Interviewer: The target is a CENP-V/GFA domain-containing protein from Aspergillaceae, with this sequence: MPTATCACNAVRIEFAEACVCHCLECRKSSGSTHGLNLIVPGVGFLISGNPTAFSYKANSGCRVNRYFCSKCGINLYSDAEGVPVKFVKSGAVDDLVLDECNPNIEFFVRRRPAWQGSITGAEQKDDM

The starting minibinder is: GHSPEKRRLYYALSLEFYRAFIRMLKRGASPEEMRQFRRIMAAFVRAYNENGSEATLYAIFREMLRLQ

This is the structural model for those sequences.
């Protein structure tokens, strides 16, 4: 079962589903054209260590928290009020078998660069 | 604390909330439907944290099912 850790092994998490998000927050926090996120159940989500949160209001009005390691700066996951999932940055998952993580959903696809194709088989959504 | 039975129920129903959330994302639920889902989920978590009865947890869960 895949787990995620920051570079210093302070935090661990568990896997469920994969998605690609082209929103500006995911673009900035991933340092790429998109974020590749794992959507995991919030219940049973285990954190060791003490990640730092950056909180903001999304356009939906819902408060979103982005969590990162204060020691090494690695972005780890995000959550939101009343949402039963964590959005885990795939890059934080040490033993991730990427060939088994086909994204099932792409969010904010109007922002996808023209030179970047859609993911075959993934739902294509204009927002979240 | 919570009895083992209530903890198991909370975990099981929370996984159903997760599955419902995924279904709503895939079908393109409206912003209004998503706001209602978040309200119901918050009530579910609050009821558990305040040691609400299993019947209360089921009632809130059934309310979530009506959005499906």
């Amino acid at each position: 079962m895949p787990t995620a850790t920051c570079a210093c092994n302070a935090v661990r998490i568990e896997f469920a589903e994969a998605c690609v998000c082209h929103c500006l927050e995911c673009r900035k926090s991933s340092g790429s054209t998109h974020g590749l996120n794992l959507i995991v159940p919030g219940v049973g989500f285990l954190i060791s260590g003490n990640p730092t949160a950056f909180s903001y209001k999304a356009n939906s009005g819902c408060r979103v928290n982005r969590y990162f390691c204060s020691k090494c700066g690695i972005n780890l996951y995000s959550d939101a009020e009343g949402v039963p999932v964590k959005f885990v940055k795939s890059g934080a998952v040490d033993d991730l078998v990427l060939d088994e993580c086909n994204p099932n959903i792409e969010f904010f696809v109007r922002r996808r660069p023209a030179w970047q194709g859609s993911i075959t088989g993934a739902e294509q959504k204009d927002d979240m | 604390g919570h009895s083992p039975e209530k903890r198991r129920l909370y975990y099981a129903l929370s996984l159903e909330f997760y599955r419902a959330f995924i279904r709503m994302l895939k079908r393109g639920a409206s912003p209004e439907e998503m706001r209602q889902f978040r309200r119901i989920m918050a009530a579910f978590v609050r009821a558990y944290n305040e040691n609400g009865s299993e019947a209360t947890l089921y009632a809130i869960f059934r309310e979530m099912l009506r959005l499906q």

How does it sit?

Designer: Its first helix lies across the target's Ile39, Pro41, Val43 and the Val83 to Val85 stretch, reaching Phe107 and Lys125. Its second helix meets the target's Cys62 and the loop from Gly82 to Pro84. The contacts are mostly hydrophobic. All structures and binding outcomes here come from computation, not measurement.

Interviewer: If the binder carried Ser14 to Tyr and Tyr18 to Glu, would binding get stronger?

Designer: No, predicted binding stays about the same. Tyr14 keeps the target's Val43 and adds Pro84. Glu18 gives up a hydrogen bond to the target's Ile39 backbone but bonds to those of Gly42 and Val43. Gains and losses may cancel, and the start remains the working design.

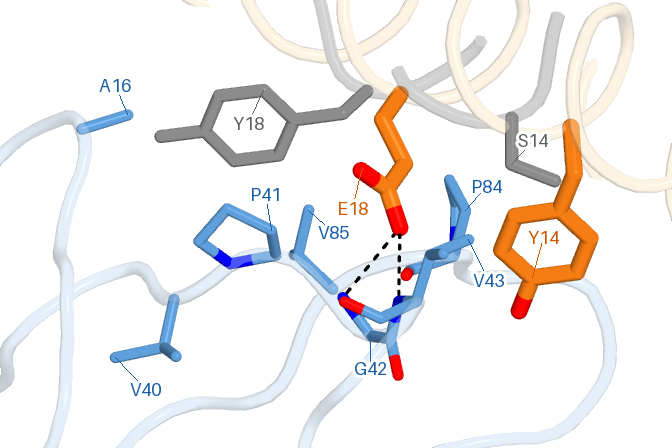
Tyr18 to Glu and Ser14 to Tyr near the target's Pro41, Val43 and Pro84, with old side chains gray, new ones orange and target residues blue. Here and below, any dashes link polar atoms that lie close in one sampled model; the text goes by what most predictions agree on, which may be fewer bonds.

Interviewer: What happens if we go with Leu15 to Val and Phe21 to Thr?

Designer: Predicted binding gets weaker, and the mutant has no reliable placement. Leu15 rests on the target's Pro41 and Val43, while Phe21 covers Val83, Pro84 and Val85. Both replacements are shorter and less suited to helices, which could explain the loss.

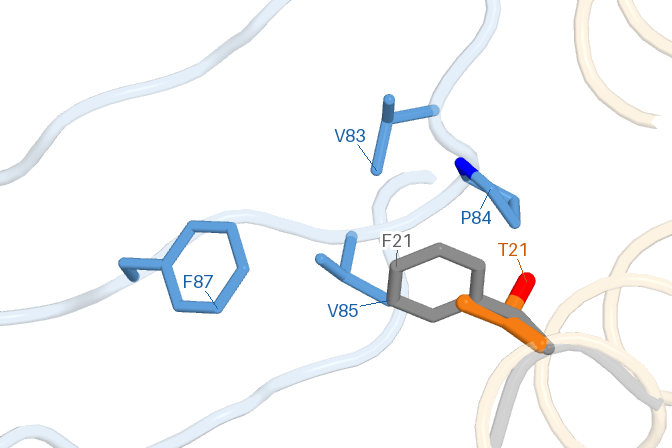
Phe21 to Thr, overlaid on the earlier pose, near the target's Val83, Pro84 and Val85.

Interviewer: Tell me whether Tyr18 to Phe, Phe21 to Pro, Leu25 to Phe and Met41 to Gln affect binding.

Designer: They seem to: predicted binding weakens sharply, with no trustworthy pose. Proline probably disrupts the first helix, and glutamine puts a polar group where Met41 meets the target's Gly82 and Pro84. No single swap can be blamed.

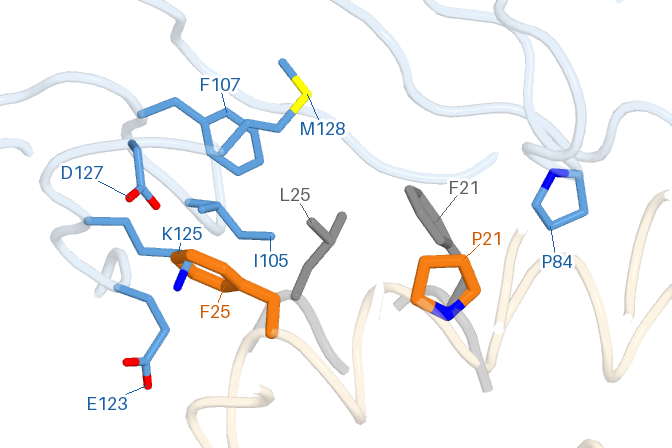
Leu25 to Phe and Phe21 to Pro, overlaid on the earlier pose, near the target's Pro84, Phe107 and Lys125.

Interviewer: Would Tyr11 to Trp, Phe21 to Asp, Leu25 to Gln and Arg38 to Tyr strengthen binding?

Designer: No, it is predicted to weaken greatly, and the docking is uncertain. Aspartate would bring charge to the target's hydrophobic patch around Pro84, and glutamine would replace the leucine against its Phe107. Either is a plausible cost. We keep the starting design.

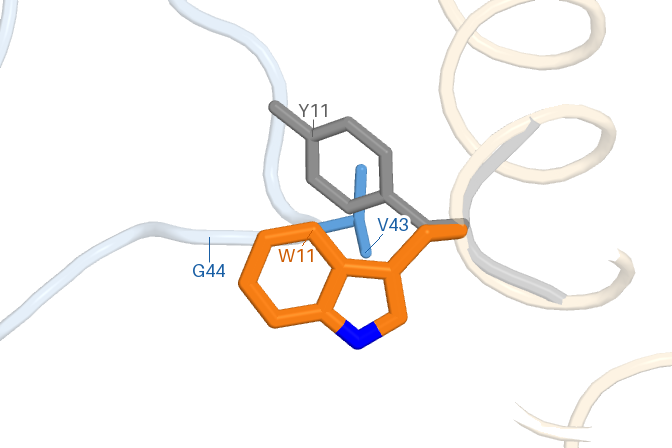
Tyr11 to Trp, overlaid on the earlier pose, beside the target's Val43 and Gly44.

Interviewer: What happens with Ala42 to Thr?

Designer: Predicted binding improves. Ala42 has no steady contact, whereas threonine just brushes the target's Glu81 and Gly82. Elsewhere, the binder's Ile22 and Lys26 pick up the target's Glu17, the lysine through a salt bridge, and Tyr18 bonds to the target's Phe15 backbone. The benefit may therefore be partly indirect. This becomes the working design.

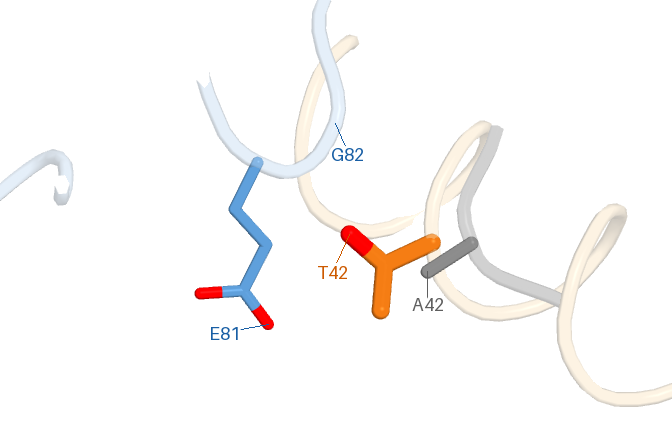
Ala42 to Thr beside the target's Glu81 and Gly82.

Interviewer: Tell me whether Phe21 to Trp and Met41 to Phe make a difference.

Designer: They seem to: modelled binding improves greatly. Trp21 retains the target's Val83, Pro84 and Val85 and extends to Phe87. Phe41 adds the target's Val83 to Gly82 and Pro84, though Tyr18's bond to Phe15 disappears. Broad rings probably cover this hydrophobic patch more fully. The swaps share the credit, and both carry forward.

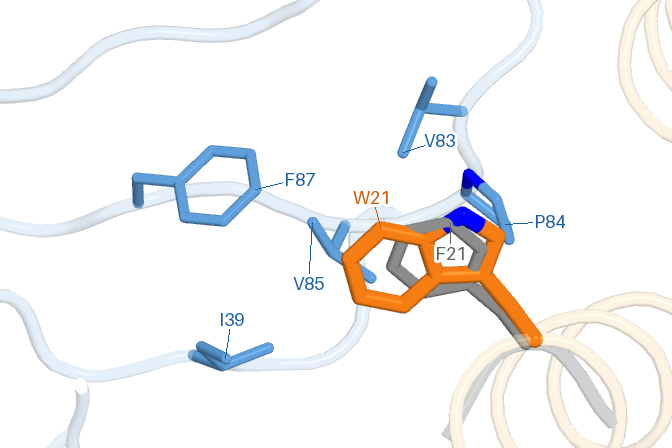
Phe21 to Trp among the target's Val83, Pro84, Val85 and Phe87.

Interviewer: If it carried Lys6 to Leu, Tyr18 to Asp, Lys26 to Arg and Gln36 to Glu, would binding get stronger?

Designer: No, the prediction is weaker. Asp18 loses the hydrogen bond to the target's Ile39, Arg26 trades the target's Glu17 for Glu123, and the binder's Phe17 leaves Pro84. Binder positions 6 and 36 make no steady contact. Charge beside the target's Pro41 and Val85 might hurt, but the earlier Glu18 mutant held up, so I am unsure.

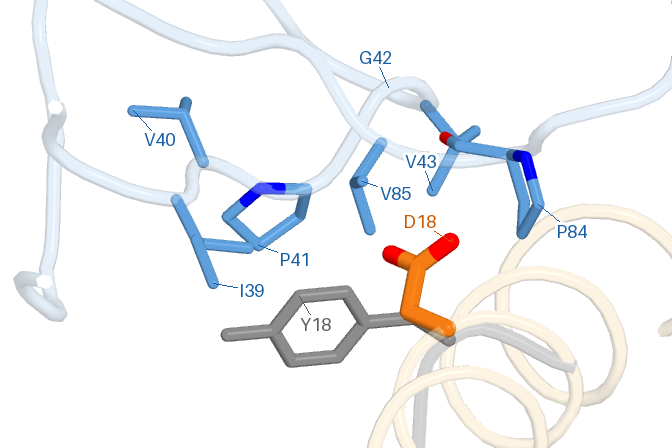
Tyr18 to Asp near the target's Ile39, Pro41 and Val85.

Interviewer: What happens if we go with Phe37 to Val?

Designer: Predicted binding gets weaker. Phe37 leans on the target's Pro84, while valine only grazes Gly82. The binder's Leu25 gains contact with the target's Lys125, apparently too little to compensate. Aromatic rings sit well against proline, so this lone swap suggests the ring matters. Phe37 stays.

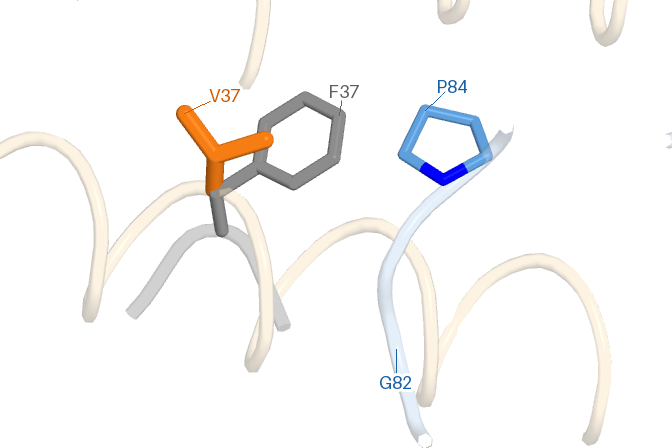
Phe37 to Val near the target's Gly82 and Pro84.

Interviewer: Tell me whether Tyr58 to Arg affects binding.

Designer: It doesn't appear to in the prediction. This position is on the binder's third helix, and neither side chain steadily touches the target. The working design is unchanged.

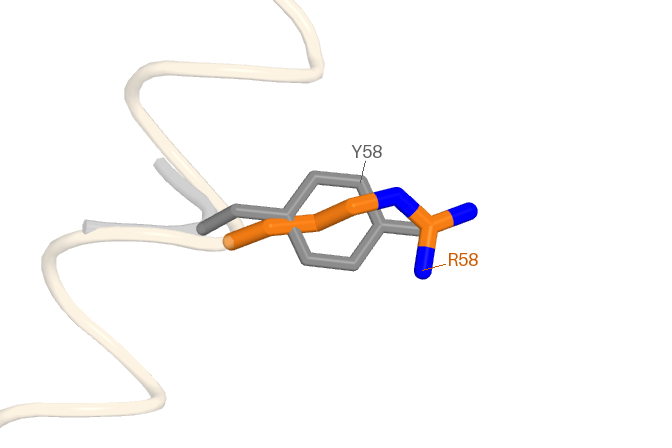
Tyr58 to Arg, with no target residue close enough to draw.

Interviewer: Would Trp21 to Phe, Gln36 to Glu, Phe41 to Val and Thr42 to Ala make it bind more tightly?

Designer: No, predicted binding falls a long way. Phe21 holds only the target's Val83, Val41 loses that residue, and Ala42 makes no steady contact. The pose shifts, taking the binder's Leu15 off Val43 and Leu25 off Phe107. Shrinking the central side chains together probably unseats the helices.

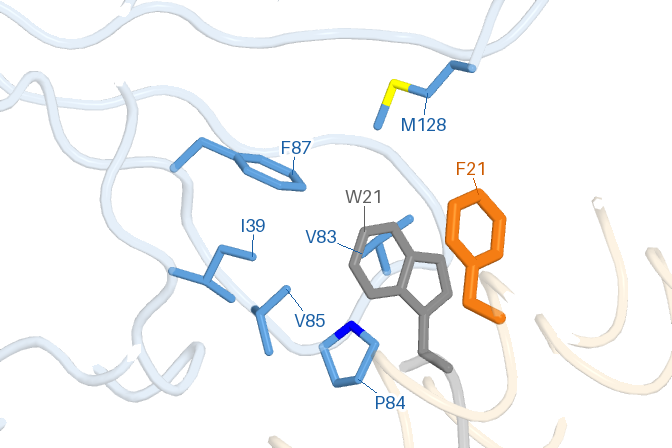
Trp21 to Phe near the target's Val83, Pro84, Val85 and Phe87.

Interviewer: What happens with His2 to Pro and Arg35 to Ala?

Designer: Nothing really; predicted binding is roughly unchanged. Neither the binder's opening loop position nor this second-helix position steadily engages the target, before or after. We carry neither swap forward.

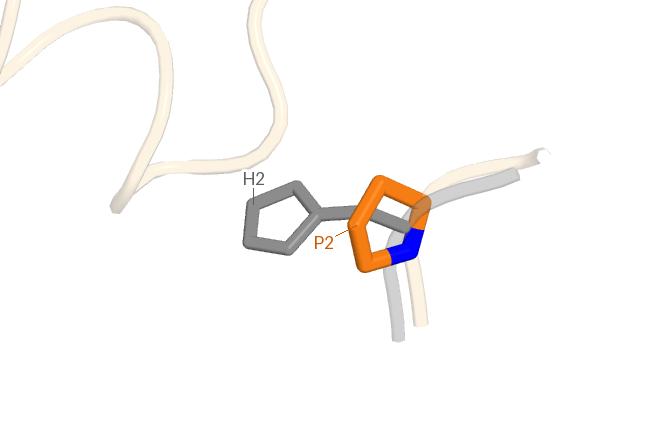
His2 to Pro, with no target residue close enough to draw.

Interviewer: Tell me whether Tyr18 to Ala affects binding.

Designer: It doesn't appear to: the modelled result is about level. Alanine loses the hydrogen bond to the target's Ile39 and the contacts with Val40 and Val85, but keeps Pro41 and meets Pro84. A well-connected residue can evidently be dispensable. With no gain, Tyr18 stays in the working design.

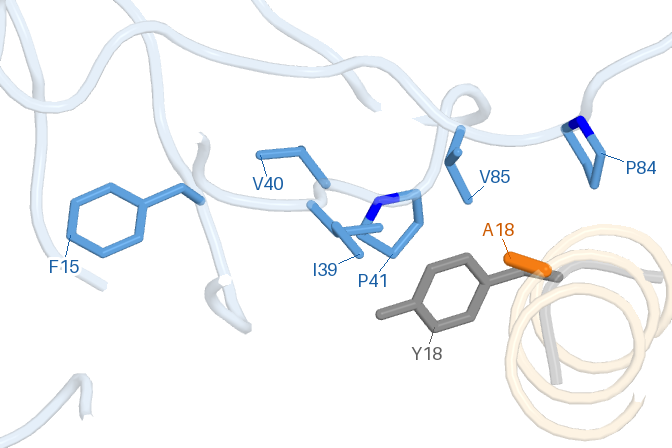
Tyr18 to Ala near the target's Ile39, Pro41 and Pro84.

Interviewer: If the binder carried Tyr11 to Phe and Tyr18 to Arg, would binding get stronger?

Designer: No, it is predicted to weaken. Phe11 still touches the target's Val43. Arg18 loses the Ile39 bond but forms a salt bridge with the target's Glu17. Since alanine does without that bond, the cost may come from a long, charged side chain against Pro41 and Val85, though Phe11 could contribute.

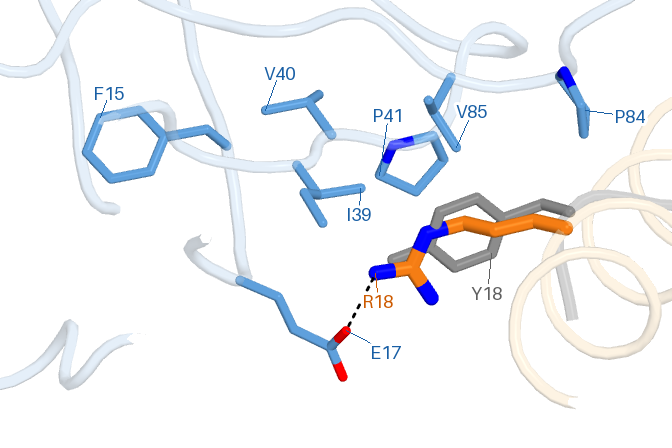
Tyr18 to Arg near the target's Glu17, Pro41 and Val85.

Interviewer: What happens with Leu15 to Asn, Tyr18 to Arg, Lys26 to Asn and Pro31 to Lys?

Designer: Predicted binding gets weaker. Asn15 only skims the target's Pro41 and Val43, Arg18 lies against its Pro41, Pro84 and Val85, and Asn26 loses the Glu17 salt bridge. Lys31 pairs with the target's Asp127, which seemingly cannot offset the other changes. The working design stands.

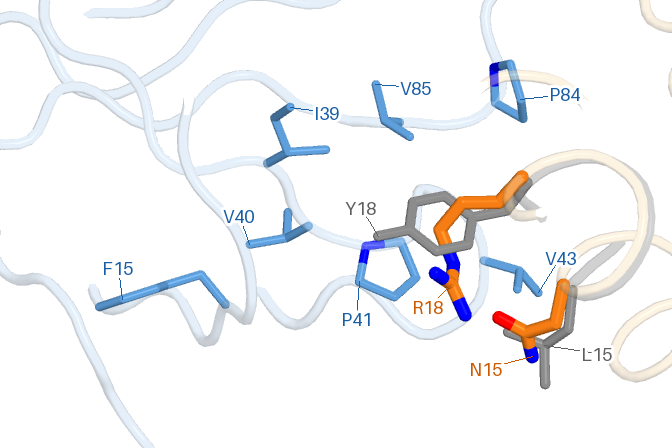
Tyr18 to Arg and Leu15 to Asn near the target's Pro41, Val43 and Pro84.

Interviewer: Tell me whether Tyr11 to Arg, Tyr18 to Ala, Ile22 to Leu and Leu25 to Val affect binding.

Designer: They seem to: predicted binding improves. Arg11 keeps the target's Val43, Ala18 meets Pro41 and Pro84, and Val25 preserves the Phe107 contact and the backbone bond to Lys125. Leu22 lightly touches the target's Glu17, Ile39 and Ile105, and the binder's Lys26 gains Ile105. Smaller side chains may let the helix settle better, but the contacts don't single out a cause. All four enter the working design.

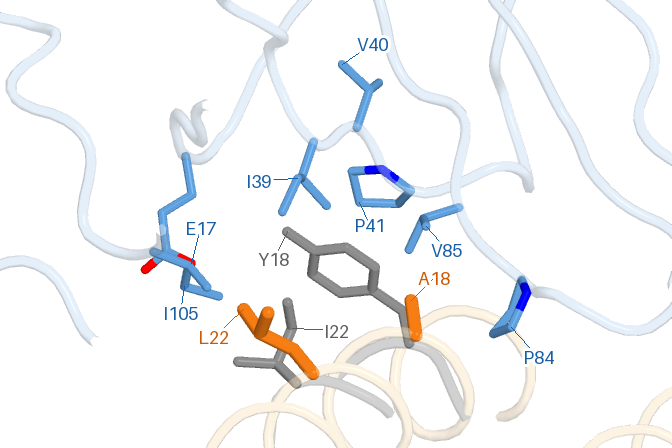
Tyr18 to Ala and Ile22 to Leu near the target's Glu17, Ile39, Pro41 and Ile105.

Interviewer: Would Arg11 to Met, Trp21 to Gln, Leu22 to Phe and Val25 to Arg strengthen binding?

Designer: No, predicted binding is far weaker, with no dependable pose. Glutamine removes the ring covering the target's Pro84 patch, and arginine brings charge to its Phe107, near the like-charged Lys125. Both are likely costs, though neither is isolated.

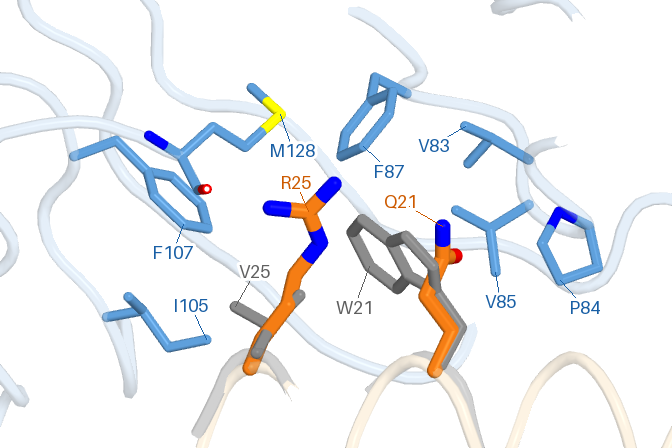
Trp21 to Gln and Val25 to Arg, overlaid on the earlier pose, near the target's Pro84, Phe87 and Phe107.

Interviewer: Which design comes out best?

Designer: The one with Arg11, Ala18, Trp21, Leu22, Val25, Phe41 and Thr42, predicted to bind far better than the start through a confidently modelled interface: GHSPEKRRLYRALSLEFARAWLRMVKRGASPEEMRQFRRIFTAFVRAYNENGSEATLYAIFREMLRLQ

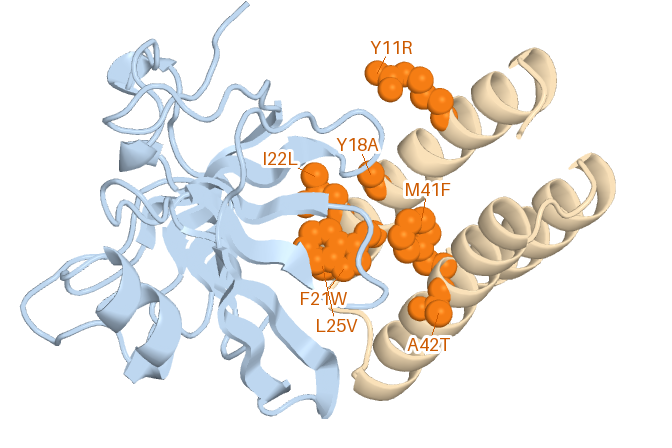
The final complex, with the target pale blue, the binder pale orange and side chains that differ from the start as orange spheres.

Interviewer: So what does this target want from a binder?

Designer: The predictions favor aromatic cover around the target's Pro84, supplied by the binder's Phe17, Trp21, Phe37 and Phe41, with Arg38 alongside and Thr42 at the edge. They also favor the binder's Leu15 against the target's Pro41 and Val43, a modest hydrophobic residue at binder position 25 against Phe107, and Lys26 near the target's Glu17. Alanine suffices at binder position 18.

Avoid shrinking the rings at binder positions 21, 37 and 41. Polar residues at 15, 21 or 25, proline at 21, and Asp or Arg at 18 appear only in mutants predicted to bind worse, though always alongside other swaps. A new salt bridge is no assurance of a predicted gain when hydrophobic packing suffers.